# Side-chain changes in a minibinder against a Nitrososphaerota DUF721 domain-containing protein

Target sequence: MSDLKVEILLPLYYNQDQSGKRKEVEGSKFTEIFDDLMDRFGGCTVDDTPLLGGWVDPKTKDRISDTNTTYWAVCKKTKKNMEFLHKLKKVLKKRFEQEDIMMYFVTITRI

Starting binder, 73 residues: SRYLRLRGDITTEQEGDAQIVRFRWRDDDGEPRHAIYRYRAGRLELLDSNALPEDMRQIRFWALILGRMYAPR

The predicted pose of the binder on its target:
């Protein structure tokens, strides 16, 4: 049974509103995902160093920056855990109001 | 060890070069609890709290995370 390190990148800000402002995401949404991972997988680690990223809006050609933090946990690769992760991604897209959330895993070996 | 679930109102607010992180929750007995921290220049300062001592480590953990997340670089 493989062990997975699951990493989730979550934005600090919502997308721009009509006035061009980006509102901060409420702190409770970050504690909530930490709690969800703790409950499901028995652990969670936060890399609270914000990482800057960027992309170009293909319609407007505007350069858009994003700032994200990383939440990670270790779990077994099981059918139930994979179903949980797929459901979690859908929930996070809605909670953080994003068209997509960067979520991936790497296979690890515990020593 | 005790694991506190922070299900209450948690906010961050910028005041000058600092981030003010405010926590409000109810403990297991229904008692209202709060904690307020200032994060500035890599340092965390407790401004006010009535949290139980056993909960303070976890509250400070989140105050540091949330304060750093929005601090200017």
């Amino acid at each position: 049974m493989s062990d997975l390190k699951v990493e989730i990148l979550l934005p600090l800000y919502y997308n721009q509103d009509q006035s061009g402002k980006r509102k901060e995401v409420e702190g409770s949404k970050f504690t909530e995902i930490f709690d969800d991972l703790m409950d499901r997988f028995g652990g969670c680690t936060v890399d609270d160093t914000p990482l800057l990223g960027g992309w170009v809006d293909p319609k407007t050609k505007d350069r858009i920056s994003d700032t994200n933090t990383t939440y990670w946990a270790v779990c077994k690769k099981t059918k139930k855990n994979m179903e949980f992760l797929h459901k979690l991604k859908k929930v996070l897209k809605k909670r953080f109001e994003q068209e997509d959330i960067m979520m991936y895993f790497v296979t690890i070996t515990r020593i | 060890s005790r694991y506190l679930r922070l299900r209450g109102d948690i906010t961050t607010e910028q005041e000058g070069d600092a981030q003010i992180v405010r926590f409000r929750w109810r403990d297991d007995d229904g008692e209202p609890r709060h904690a307020i921290y200032r994060y500035r220049a890599g340092r965390l300062e407790l401004l006010d709290s009535n949290a139980l001592p056993e909960d303070m480590r976890q509250i400070r953990f989140w105050a540091l995370i949330l304060g750093r997340m929005y601090a200017p670089r």

The site on the target combined a helix bearing F30, T31, F34, D35 and D39, strand residues including V46, D48 and T69, and loop residues including L12 and E24. The binder met this acidic, partly hydrophobic surface mainly with two helices and its first strand. All structures and effects on binding were computed, and none was tested experimentally. Each variant was made from, and compared with, the best design so far, called the template.

## 1. Y3R, Q19R and Y70F

Together, Y3R, Q19R and Y70F were predicted to be strongly advantageous, and this variant became the template. In the binder's first helix, Y3 had hydrogen-bonded to target D35, whereas R3 formed salt bridges with D35 and D39. On the second strand, R19 turned a marginal contact with target E24 into a salt bridge. In the second helix, F70 gave up hydrogen bonds to the backbone of target L12 and V25 but packed against F30. Added positive charge plausibly suited the acidic site, though the contributions were not separated here.

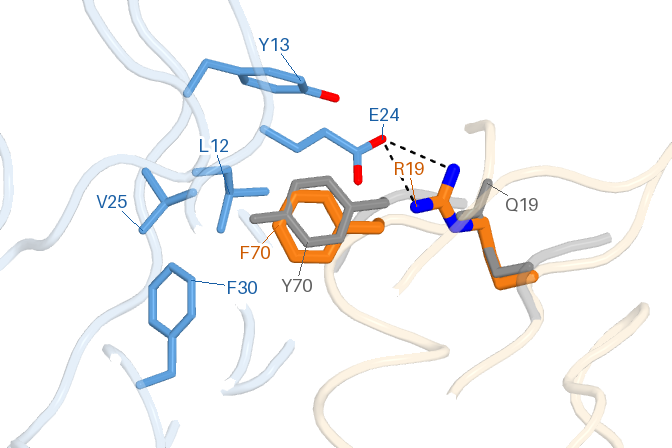
Y70F and Q19R, with old side chains in gray, new ones in orange, and target L12, Y13, E24, V25 and F30 in blue. Each close-up shows one of several predicted models, with close polar atoms joined by dashes; the description keeps to bonds found in a majority of the models.

## 2. R3L

R3L was predicted to be strongly damaging. Leucine only grazed target F34 and D35, losing the salt bridges to D35 and D39 and the packing against M38. A nonpolar side chain seemed a poor partner for these carboxylates.

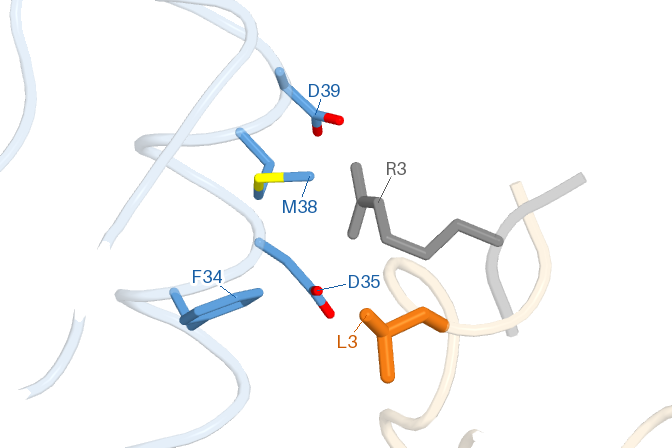
R3L beside target F34, D35, M38 and D39.

## 3. R3Y, I65V and R68K

The combination of R3Y, I65V and R68K was predicted to be damaging. In the binder's second helix, V65 still lay against target V46 and D48, and K68 preserved the salt bridge to D48. Binder Y3 packed against target F34 and hydrogen-bonded to D35, but formed no salt bridges. That loss was the likeliest cause, although it was not isolated.

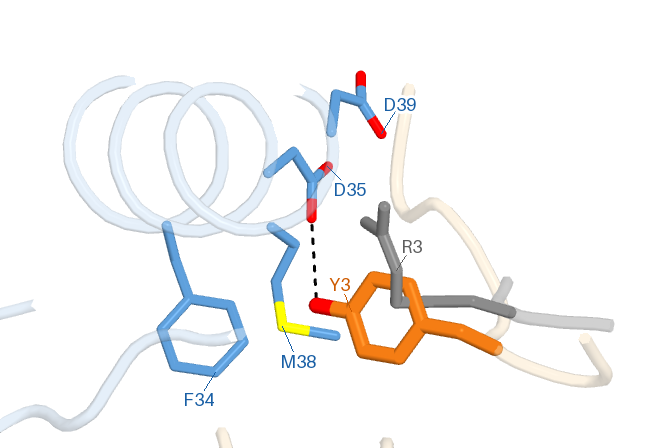
R3Y with target F34, D35, M38 and D39.

## 4. T12V

The prediction for T12V, on the binder's first strand, was strongly damaging. Threonine had hydrogen-bonded to target E24, which valine scarcely reached. Since the two side chains are similar in shape, the missing hydroxyl probably accounted for the cost.

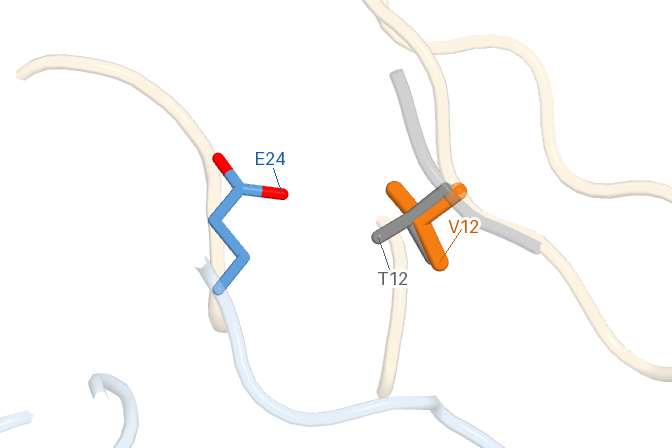
T12V next to target E24.

## 5. R3N

R3N was predicted to be damaging. The shorter, neutral asparagine made no lasting contact where arginine had reached target D35, M38 and D39. A backbone hydrogen bond appeared between binder I10 and target G27, but evidently did not compensate.

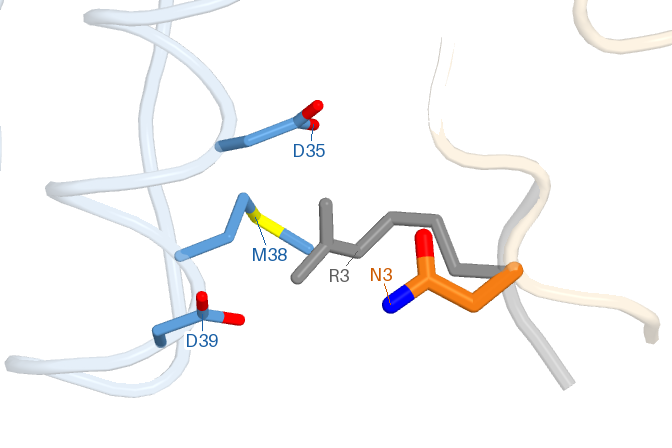
R3N with target D35, M38 and D39.

## 6. L66A

Trimming the second helix with L66A was predicted to be strongly damaging. Leucine had rested against target G27 and F30, while alanine had no stable contact. Binder F70 also lost target F30 and picked up Y13, suggesting that L66 both filled space and helped position its neighbor.

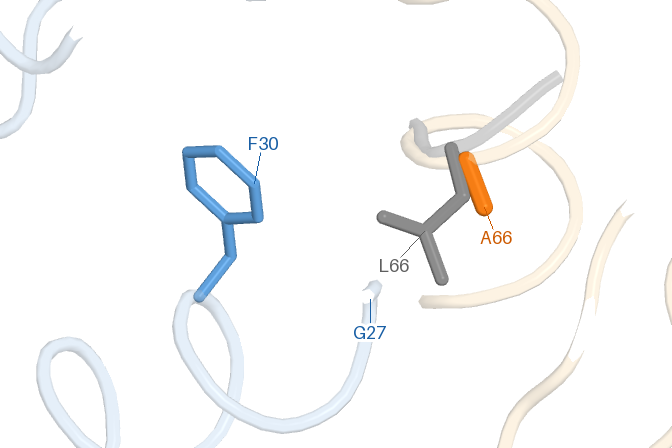
L66A with target G27 and F30.

## 7. R3H

R3H came out as damaging in the prediction. Histidine hydrogen-bonded to target D35 but did not reproduce the salt bridges to D35 and D39. As with tyrosine, a hydrogen bond appeared to be an inadequate substitute for arginine's charge and reach.

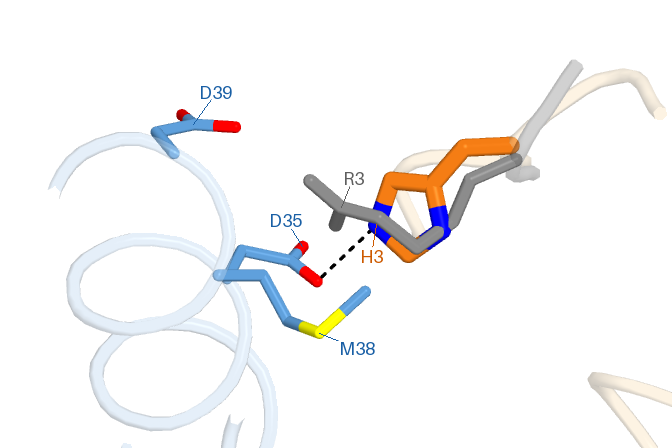
R3H with target D35, M38 and D39.

## 8. R5K, T12Y and M69S

R5K, T12Y and M69S were jointly predicted to be damaging. In the first helix, K5 kept the salt bridge to target D39. Binder Y12 traded the hydrogen bond with target E24 for bonds to the V25 and G27 backbone, while binder I10 lost its packing against target S28 and T31. In the second helix, M69 had touched target L12, F30, D48 and T69, but serine retained only L12. Thinner packing may have been responsible, though no single change could be blamed.

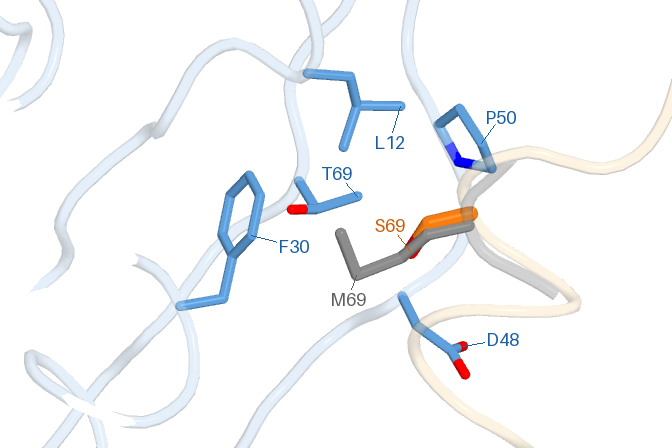
M69S among target L12, F30, D48, P50 and T69.

## 9. M69L

M69L was predicted to be advantageous and entered the template. Leucine kept the contacts with target L12, D48 and T69 and exchanged F30 for P50. Binder I10 also gained a backbone hydrogen bond to target G27. A hydrophobic side chain less flexible than methionine may have fitted this patch better.

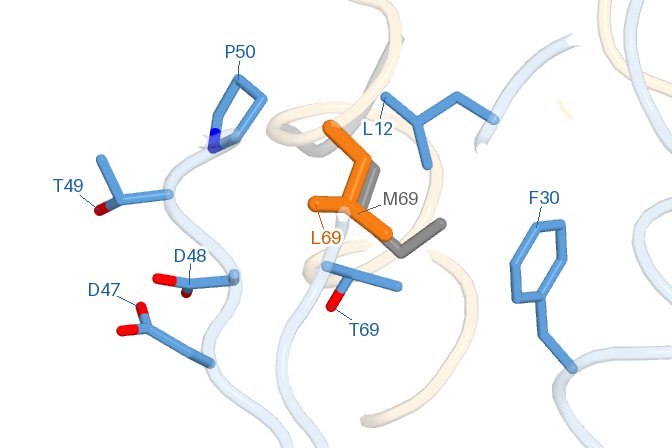
M69L among target L12, F30, D48, P50 and T69.

## 10. W62L

W62L was predicted to be strongly damaging. From the second helix, tryptophan had covered target F30, T31 and F34. The variant could not be placed reliably on the target, so its contacts were unknown, but leucine probably could not replace so broad an aromatic surface.

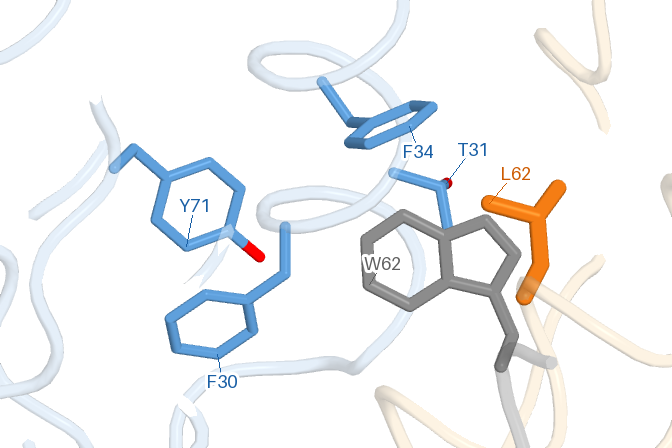
W62L with target F30, T31, F34 and Y71.

## 11. I10V

On the first strand, I10V was predicted to be advantageous, and it was carried forward. Valine preserved the packing against target G27, S28 and T31, and backbone hydrogen bonding extended from G27 to include S28. The smaller side chain may have let the two backbones approach more closely.

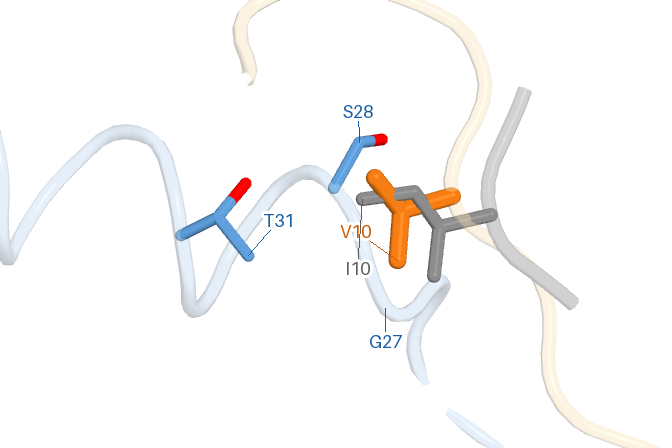
I10V beside target G27, S28 and T31.

## 12. R3N, R7Y and V10L

The variant carrying R3N, R7Y and V10L was predicted to be strongly damaging. Binder N3 lost the salt bridges to target D35 and D39, while position 7 in the first helix remained marginal to the interface. Binder L10 lost the backbone bonds to target G27 and S28, and binder L6 its backbone hydrogen bond to T31. R3N had been unfavorable alone, and a poorly seated strand may have added to the cost.

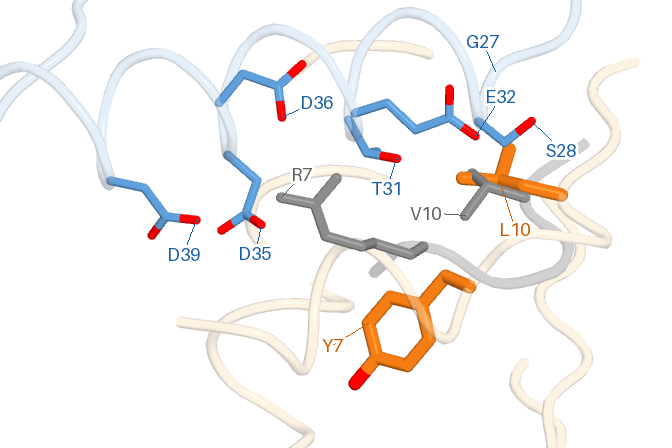
V10L and R7Y with target G27, S28, T31, E32 and D35.

## 13. R7E, F61W and I65F

As a group, R7E, F61W and I65F were predicted to be strongly damaging. The larger rings on the second helix added contacts, W61 with target V46 and F65 with target Y71. However, binder E7 found no steady partner, and binder L6 lost its backbone hydrogen bond to target T31. Crowding or charge repulsion could have outweighed the extra packing, but the contacts did not settle this.

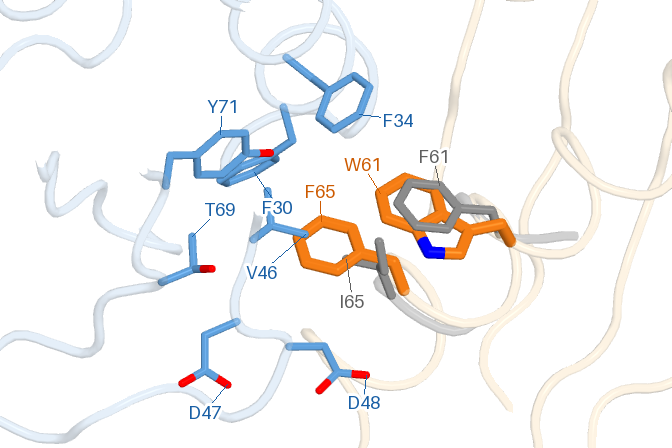
I65F and F61W with target F30, F34, V46, D48 and Y71.

## 14. L6G, L69Y and F70V

Combining L6G, L69Y and F70V was predicted to be strongly damaging, and no dependable binding arrangement emerged. In the template, L6 had engaged target T31, while L69 and F70 packed around target L12. Glycine might have loosened the first helix, tyrosine crowded its patch or valine left a gap, but these possibilities could not be distinguished.

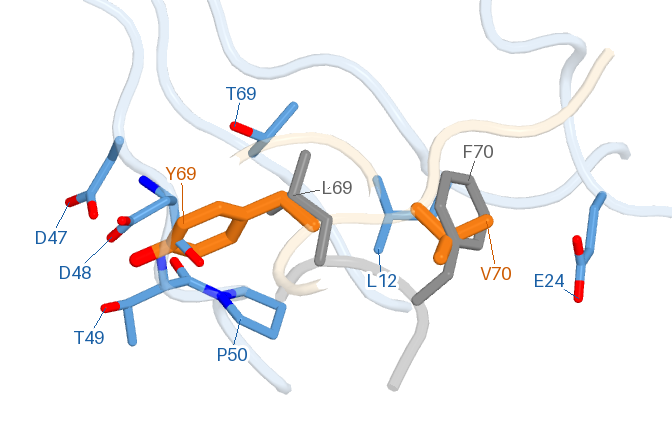
L69Y and F70V, laid onto the template's pose, with target L12, E24, D48, P50 and T69.

## 15. Q58E

Q58E, in the second helix, was predicted to be damaging. Glutamine had made no persistent contact, but glutamate put a negative charge near target D35. Repulsion was the likely explanation, even at a position with no contact to lose.

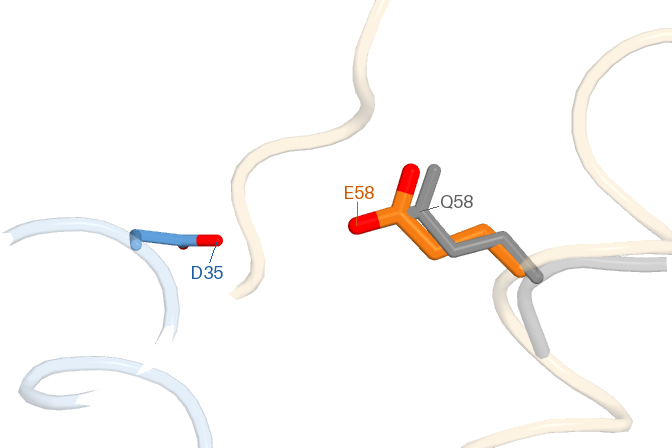
Q58E near target D35.

## 16. R5V, P32E and I65V

Together, R5V, P32E and I65V were predicted to be advantageous, and all joined the template. Binder V5 gave up the salt bridge to target D39, and binder R3 no longer packed against M38. In return, binder R7 formed a salt bridge with target D35, against which binder L6 now also packed. Position 32, on the binder's third strand, stayed out of contact, and V65 kept target V46 and D48. The first helix may have settled more favorably, though the gain could not be assigned to one change.

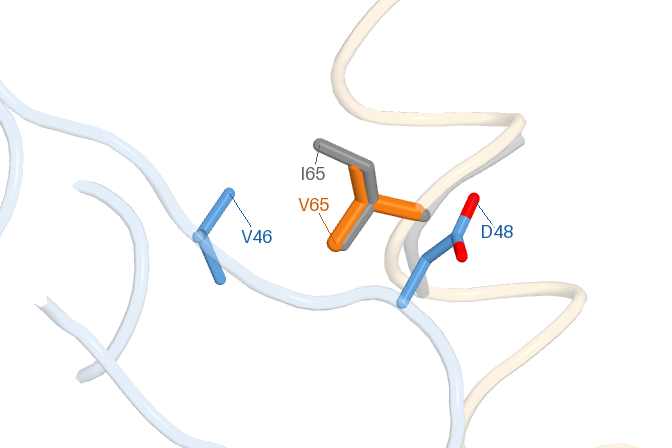
I65V beside target V46 and D48.

## 17. G8A

G8A, in the loop after the first helix, was predicted to be strongly damaging. Both residues merely brushed target S28, but neighboring contacts shifted. Binder R3 lost its salt bridge to target D35 and binder L6 lost its hold on T31, despite new packing by binder L4 and V5. Glycine may have allowed a backbone turn that alanine disfavors.

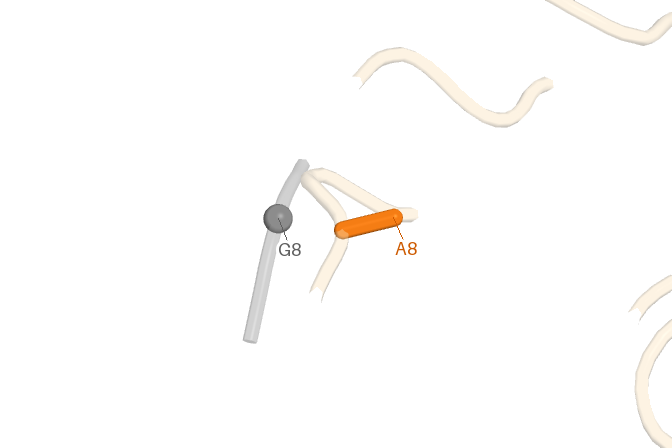
G8A, with no target residue close enough to be drawn.

## 18. L69I

L69I was predicted to be damaging. Isoleucine touched the same target residues, L12, D48, P50 and T69, so the local contacts offered no explanation. Elsewhere, binder W62 lost target V46 and Y71, hinting that branching nearer the backbone altered how the second helix sat.

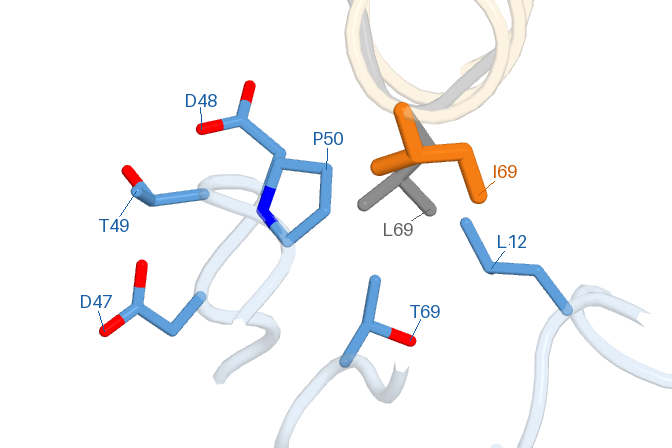
L69I among target L12, D48, P50 and T69.

## The final design and what the predictions favored

Variant 16 was the best overall and was predicted to be strongly advantageous relative to the start. It carried Y3R, R5V, I10V, Q19R, P32E, I65V, M69L and Y70F.

Final sequence: SRRLVLRGDVTTEQEGDARIVRFRWRDDDGEERHAIYRYRAGRLELLDSNALPEDMRQIRFWALVLGRLFAPR

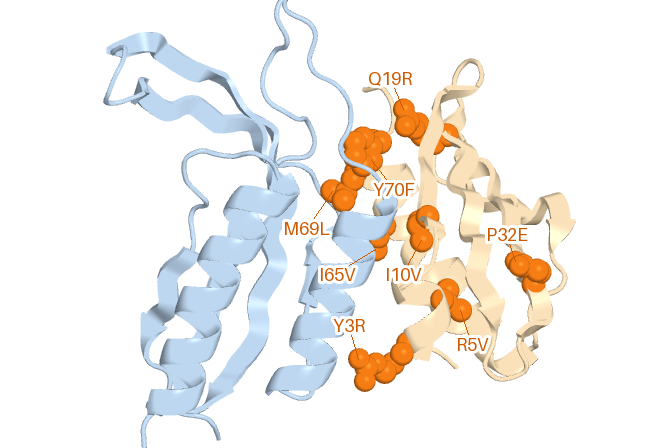
The final complex, with the target in pale blue, the binder in pale orange and side chains that differ from the start as orange spheres.

The predictions favored a hydrophobic face on the binder's second helix: tryptophan at 62 over target F30 and F34, leucine at 66 against G27 and F30, and leucine at 69 against L12 and P50. Binder F61, V65 and F70 completed that face, although their individual contributions were not isolated.

Around it, they favored positive charge, most clearly arginine at binder position 3 facing target D35 and D39. Binder R7, R19 and R68 made further salt bridges. Along the binder's first loop and strand, the preferences were glycine at 8, a compact valine at 10 and threonine's hydroxyl at 12. The predictions argued against neutralizing binder R3, shrinking W62 or L66, placing an acid near target D35, or disturbing the backbone hydrogen bonds to target G27, S28 and T31.